# Fitting an antibody to a bacterial plasmid stabilization protein

A tryptophan stands out from a glutamate-rich helix of our target, a bacterial plasmid stabilization protein. The binding site runs along this helix and takes in neighbouring strands, a second helix and an arginine-bearing loop. The binder is an antibody Fv. Every structure and binding effect here is a model's prediction, and none is an experimental finding.

Target: MKHIIVHSEAELELWQAVEYYEAKRVGLGLNLEQEVSHALADIQEAPDRWPKRSYGTICRLLRRFPYAIYYLEVQDVTWVVAVAHTSRRPYYWRNRMKSNI

Starting design: VH: EVKLEESGGGLVQPGGSMKLSCVASRFDFEDYAMNWVRQSPEKGLEWVAQILIVYPGIATHYAESVKGRFTISRDDSKSSVYLQMNNLRAEDTGIYYCTGNSFRNWGQGTLVTVSA VL: DIVMTQAAPSVPVTPGESVSISCRSSKSLVRLLGLQGLYWFLQRPGQSPQLLIYRASERHSGVPDRFSGSGSGTAFTLRISRVEAEDVGVYYCMQMKRVPRTFGAGTKLELK

Predicted complex (target, then binder):
């Protein structure tokens, strides 16, 4: 089973989004969190199923929310570098790939 | 190098108003949440307010003790975040820091003194 | 609101000793994938707070490896091995699970 490492900025992006949706409607942030959890589980099962992108990353678009998970596979580790709103500049997170976090 | 610089503190009477500014020199400012955190000898560190971009919108959050009196705002063209403080009270006295989303980068702080 | 408790307001220490600083939260700080929303800061005299530990156990860049964090759920510990004079200051824990963010009252590390 592959280990998941989440870059600290990616984790913060997720929690910002969860807090935002929960403020819009009680339970909506929970729905986002659950969808991300399911997406990460799917990634662990079949990491190569989704489209490849620049910088060696793979992109999993969420179904119910305008967010995508960007990750890469390094040896036995799945490294999540971004939980990005689809309207963000492409590859705004690219400098995170120079850090261990 | 990321640098944050707060300004606008000083002496103000109870019931008065003051506006703090925080300028970021090397942020991709559009991508970060910004926070105000204040510090007093009596209460230590206290988170005050947060402004964040949640595309396509902006969200703000406030500590209960300042809700309705303080307003956080941002001007991305100036890489700045502001804290408008109204109806100030003695318990608002302290050093006010701005800090980023990850709480890695903190400014030097600006002193606010609310005293008769 | 999540209440953060640092029971010891101060801890005296002799240089070279190891010390532990405790922090407890009123609610679990566990987030997605078991990540912990617990941060540790040091504020040296006359300075702004600086981040030491995030996610309960991860050292921030540039923080010496004699600092380590541990704990899970509601109970957390910051350990400082071989304390040095530069380690003097106030240590704060902060929860990063909910808004409003909340800090412990701080634990002052004093040389003696």

Residues are numbered sequentially along each chain, without an antibody numbering scheme. Each step mutates the running best, initially the starting design, and is compared with it.

## The light chain and the acidic helix

Problem 1. Which better describes the light-chain Arg55Tyr variant, in CDR-L2: a stronger binder than the running best, or a weaker one?

Solution. A far weaker one, by prediction. Arg55 hydrogen-bonds to the backbone of target Val6, packs on Ser8 and forms a salt bridge with Glu11. The variant cannot be placed reliably, but tyrosine lacks the charge and flexibility that probably let arginine serve all three.

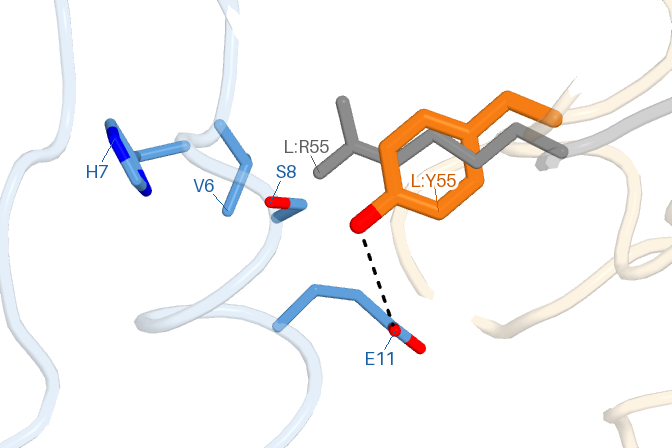
Light-chain Arg55Tyr near target Val6, Ser8 and Glu11, with the old side chain gray, the new one orange and target residues blue. Throughout, dashed lines are the polar contacts of just the one model drawn; some don't hold up in repeat predictions, and the text doesn't count them.

Problem 2. Is it true that heavy-chain Ser102Tyr (CDR-H3) with light-chain Arg101Tyr (CDR-L3) would leave binding unaffected?

Solution. No, predicted binding drops. Ser102 only grazes target Glu9 and Leu12, while Arg101 forms a salt bridge with Glu19. No dependable pose emerges, so crowding at 102 and lost charge at 101 both remain possible causes.

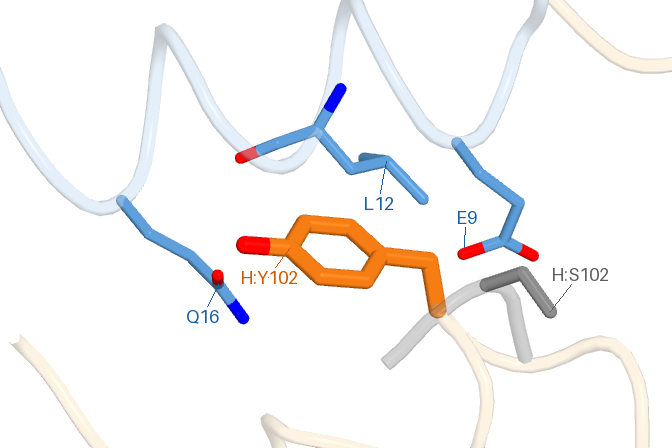
Heavy-chain Ser102Tyr, laid onto the earlier design's pose, near target Glu9, Leu12 and Gln16.

Problem 3. Could light-chain Leu35Asn (CDR-L1) with light-chain Tyr54Ile (framework) boost binding?

Solution. No, the pair is expected to reduce it sharply. Leu35 rests against target Glu11, and Tyr54 against Ser8. The variant's placement is uncertain; exchanging a leucine and a broad ring for a polar group and a smaller side chain may spoil that packing.

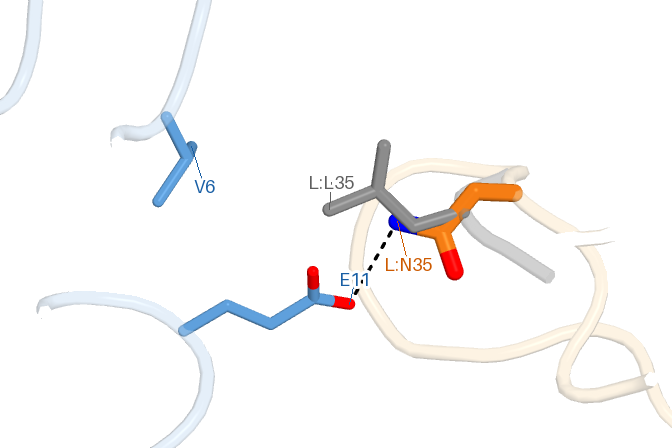
Light-chain Leu35Asn near target Val6 and Glu11.

Problem 4. After light-chain Val99Ile, in CDR-L3, does the binder hold the target more or less tightly?

Solution. Apparently neither; modelled binding looks unchanged. Valine just brushes target Glu19, and isoleucine packs against it, but one extra carbon seems too little to matter. Val99 stays.

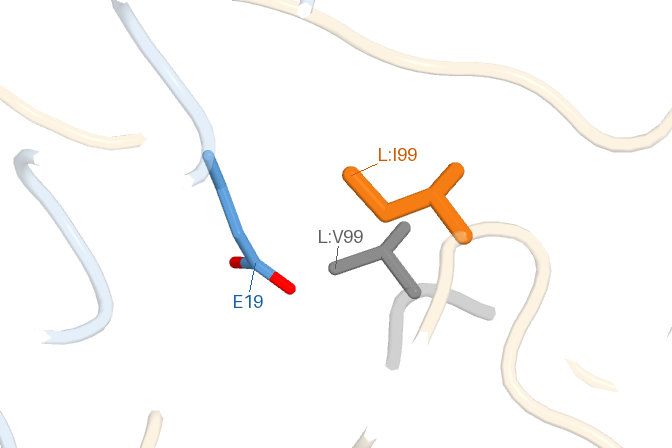
Light-chain Val99Ile beside target Glu19.

Problem 5. Does light-chain Arg55Lys with light-chain Arg101Ser give better affinity than the running best has?

Solution. No, poorer predicted affinity. These arginines pair with target Glu11 and Glu19, respectively. Lysine keeps the charge and serine discards it, but without a trustworthy pose or separate tests, this step cannot divide the blame.

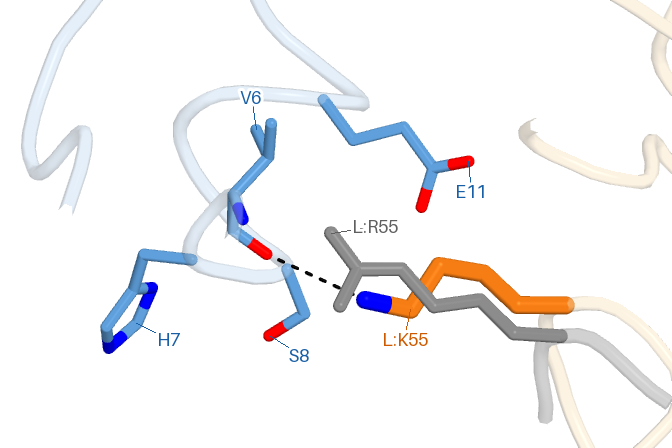
Light-chain Arg55Lys near target Val6, Ser8 and Glu11.

Problem 6. Is the light-chain Tyr54Arg variant a stronger binder than the running best, or a weaker one?

Solution. A weaker one, the model says, and its position is unresolved. Tyrosine offers target Ser8 a flat surface that a flexible, charged chain probably cannot match. Even near an acidic helix, added positive charge need not help.

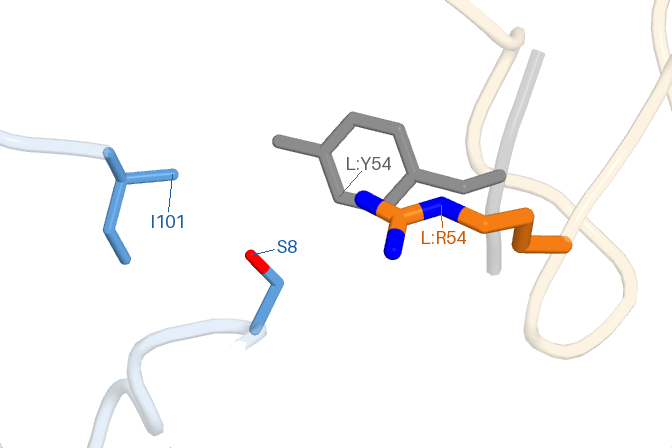
Light-chain Tyr54Arg near target Ser8 and Ile101.

Problem 7. Would heavy-chain Tyr55Phe (CDR-H2) with light-chain Arg55Trp leave binding unaffected?

Solution. No, computed binding falls steeply, with no reliable pose. Heavy-chain Tyr55 packs on target His85 and Arg88 and makes a backbone hydrogen bond with His85; phenylalanine removes only its hydroxyl. Tryptophan cannot form light-chain Arg55's salt bridge with Glu11, so step 1 makes it the likelier cause, though this is unproven.

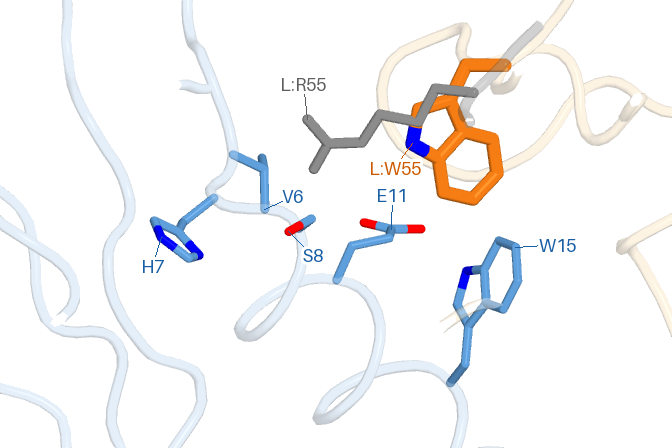
Light-chain Arg55Trp near target Val6, Ser8, Glu11 and Trp15.

Problem 8. Could light-chain Arg55Lys alone strengthen binding?

Solution. No, it is predicted to weaken it, and the pose is again uncertain. Charge alone therefore seems insufficient. Arginine's broad guanidinium group can plausibly engage target Glu11 and the Val6 backbone together, which lysine's single amino group would struggle to do.

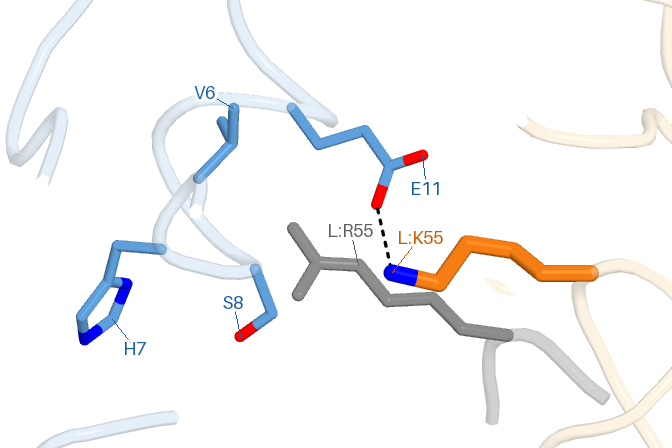
Light-chain Arg55Lys near target Val6, His7, Ser8 and Glu11.

## The heavy-chain loops and CDR-L3

Problem 9. After heavy-chain Asp31Ile (CDR-H1) and heavy-chain Ala59Ile (CDR-H2), does the binder bind more or less tightly?

Solution. Much less tightly, in the model. Asp31 forms a salt bridge with target Arg88, while Ala59 lies at the edge of Tyr20. Isoleucine removes the charge at one and adds bulk at the other. With no settled pose, either could be responsible.

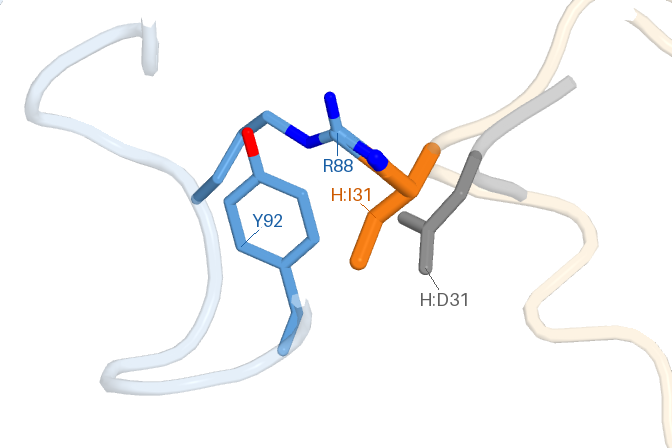
Heavy-chain Asp31Ile near target Arg88 and Tyr92.

Problem 10. Does heavy-chain Arg104Asn, in CDR-H3, improve affinity over the running best?

Solution. No, predicted affinity is about equal. Arg104 hydrogen-bonds to target Ser8 and forms a salt bridge with Glu9, whereas asparagine makes no lasting contact. The contacts do not explain why this costs so little. Arg104 stays.

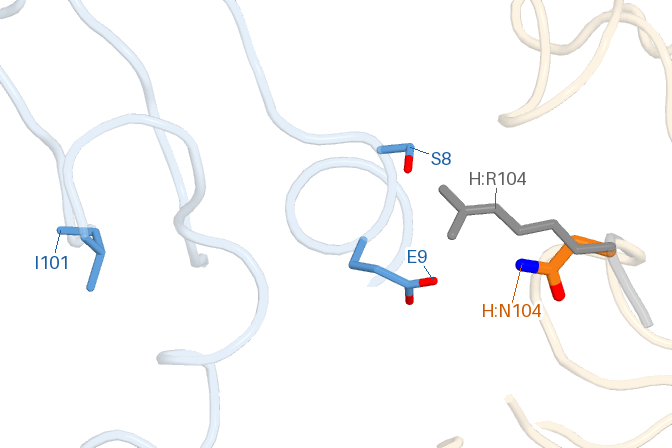
Heavy-chain Arg104Asn near target Ser8, Glu9 and Ile101.

Problem 11. Does heavy-chain Asn101Ala (CDR-H3) with light-chain Val99Phe make a stronger binder or a weaker one?

Solution. A stronger one, by prediction, and it becomes the running best. Alanine gives up asparagine's hydrogen bond to target Gln16 and only skims Leu12 and Gln16. Phenylalanine packs on Glu19, which valine hardly reaches.

Elsewhere, heavy-chain Tyr32 and Ala59 settle against target Glu13 and Tyr20, respectively, while light-chain Leu32 leaves Ser37 and light-chain Arg55 loses its bridge to Glu11. Better packing may outweigh the lost polar contacts, but neither mutation can be credited alone.

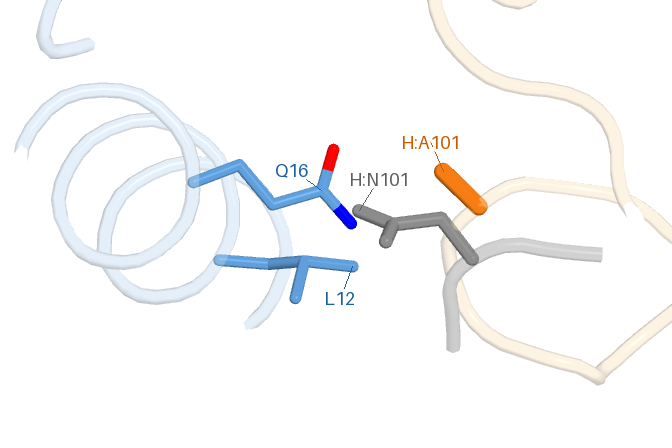
Heavy-chain Asn101Ala near target Leu12 and Gln16.

## CDR-L1, the strand and the second helix

Problem 12. Is it true that light-chain Leu35Tyr would leave binding unaffected?

Solution. No, predicted binding rises greatly, and the mutation joins the running best. Leucine packs only on target Glu11. Tyrosine keeps that contact, packs on Val6 and hydrogen-bonds to its backbone, and light-chain Arg55 regains its salt bridge with Glu11. A rigid ring with a polar tip seems well suited to spanning the gap between helix and strand.

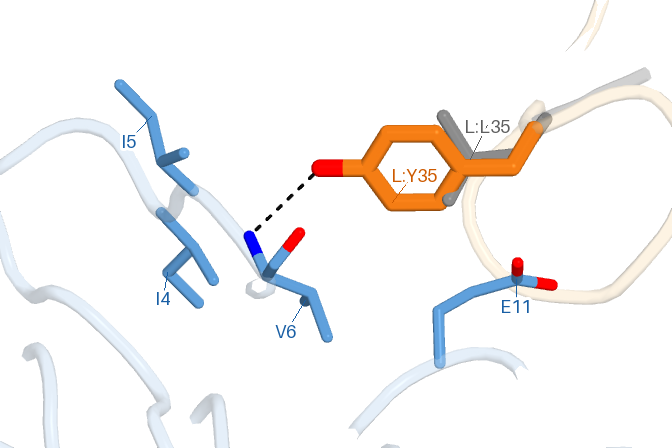
Light-chain Leu35Tyr near target Ile4, Ile5, Val6 and Glu11.

Problem 13. Could heavy-chain Ile53Gln (CDR-H2) with light-chain Leu32Phe (CDR-L1) boost binding?

Solution. Yes, a boost is expected, and both are carried forward. Ile53 has no steady partner, but glutamine hydrogen-bonds to target Gln16. Phenylalanine keeps leucine's contacts with Leu14, Glu33 and Val36 and adds Ser37 and Leu40, plausibly filling this partly hydrophobic patch better.

Heavy-chain Asp31 also gains packing and a salt bridge with target Arg88, and heavy-chain Pro56 meets Tyr20, while heavy-chain Tyr32 lets go of Glu13 and Gln16. The gain belongs to the pair.

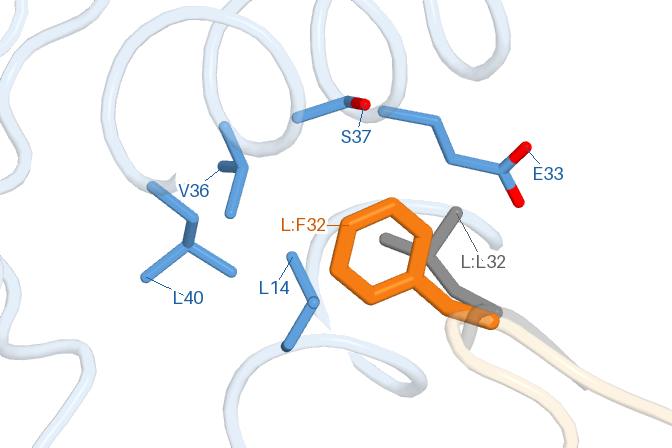
Light-chain Leu32Phe among target Leu14, Glu33, Val36, Ser37 and Leu40.

Problem 14. After light-chain Tyr35Arg and light-chain Arg101Leu, is the target held more or less tightly?

Solution. Far less tightly, it is predicted. Arg35 keeps the hydrogen bond to target Val6 and the packing on Glu11, but no longer packs on Val6. Leu101 trades the Glu19 salt bridge for contact with Trp15. The binder shifts, and heavy-chain Leu52 and Pro56 lose Tyr20 while Gln53 loses Gln16. Either mutation may be unseating the heavy chain.

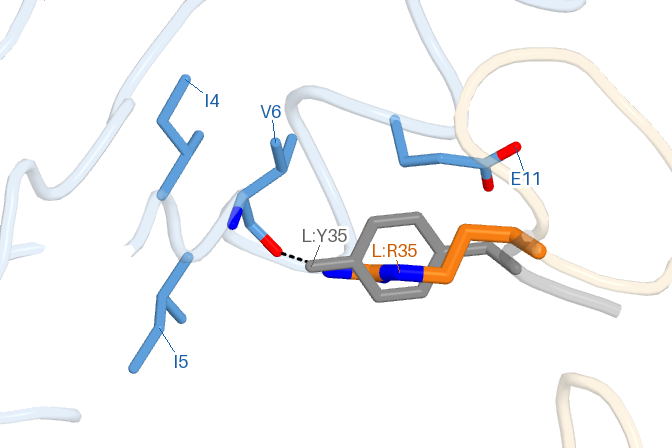
Light-chain Tyr35Arg near target Ile4, Ile5, Val6 and Glu11.

## CDR-H2 and the basic loop

Problem 15. Does heavy-chain Leu52Arg with heavy-chain Tyr55His give better affinity than the running best has?

Solution. No, poorer computed affinity. Leucine packs on target Gln16 and Tyr20. Arginine keeps Gln16, hydrogen-bonds to its backbone and bridges to Glu19, but leaves Tyr20, and neighbouring heavy-chain Gln53 loses its hydrogen bond. Histidine touches target His85, Ser87 and Arg88, as tyrosine does. The new polar contacts may not repay the lost ones, though the smaller ring could also contribute.

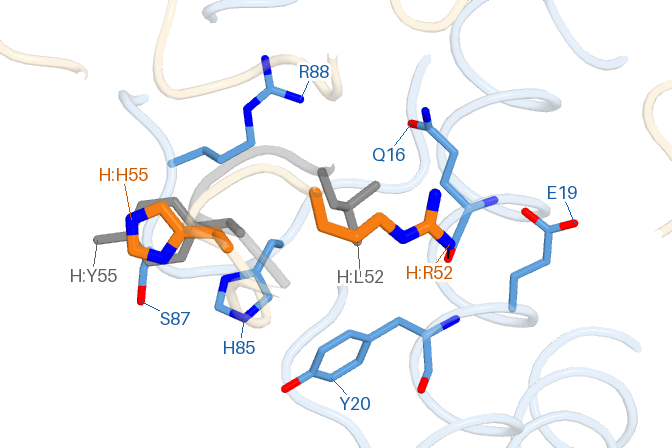
Heavy-chain Tyr55His and Leu52Arg near target Gln16, Glu19, Tyr20, His85, Ser87 and Arg88.

Problem 16. Which describes the variant with heavy-chain Tyr55Phe and heavy-chain Arg104Phe: stronger than the running best, or weaker?

Solution. Weaker, by prediction. Phe55 keeps tyrosine's packing on target His85, Ser87 and Arg88, while Phe104 loses the Glu9 salt bridge and finds no steady partner. Since that bridge is dispensable in step 10, on an earlier design, the cause could equally be the missing hydroxyl or an ill-suited ring at 104.

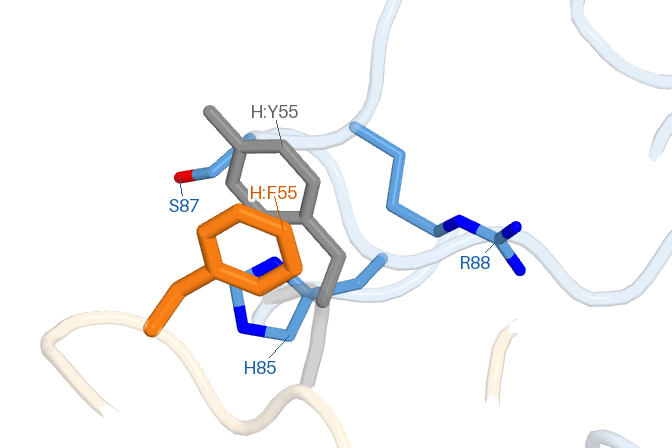
Heavy-chain Tyr55Phe, with the old binder laid onto the new pose, near target His85, Ser87 and Arg88.

## What this target wants

The overall best is the design from step 13, carrying heavy-chain Ile53Gln and Asn101Ala and light-chain Leu32Phe, Leu35Tyr and Val99Phe. It is predicted to bind far better than the start, with a confidently modelled interface.

Final design: VH: EVKLEESGGGLVQPGGSMKLSCVASRFDFEDYAMNWVRQSPEKGLEWVAQILQVYPGIATHYAESVKGRFTISRDDSKSSVYLQMNNLRAEDTGIYYCTGASFRNWGQGTLVTVSA VL: DIVMTQAAPSVPVTPGESVSISCRSSKSLVRFLGYQGLYWFLQRPGQSPQLLIYRASERHSGVPDRFSGSGSGTAFTLRISRVEAEDVGVYYCMQMKRFPRTFGAGTKLELK

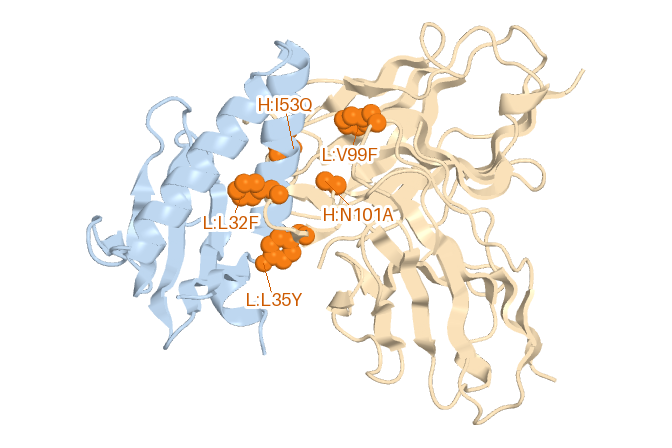
The final complex, with the target pale blue, the binder pale orange and side chains that differ from the start as orange spheres.

The predictions most clearly favor light-chain Arg55 and Tyr35, which both engage target Glu11 and the Val6 backbone, and light-chain Tyr54 against Ser8. On evidence from paired mutations, they also favor light-chain phenylalanines at 32, between the helices, and 99, against Glu19, along with a small heavy-chain residue at 101 and heavy-chain Gln53 facing Gln16.

The preferred design keeps complementary charges: light-chain Arg31 at target Glu11, where it also packs on Trp15, light-chain Arg101 at Glu19, and heavy-chain Asp31 at Arg88 and Arg89. Heavy-chain Leu52 covers target Tyr20, and heavy-chain Tyr55 lies against the basic loop. None of these is tested alone.

The predictions argue against replacing light-chain Arg55, even with lysine, and against treating arginine as a general answer to this acidic helix: every variant that introduces one fares worse. They favor keeping the existing charge pairs while extending packing and hydrogen bonds around them.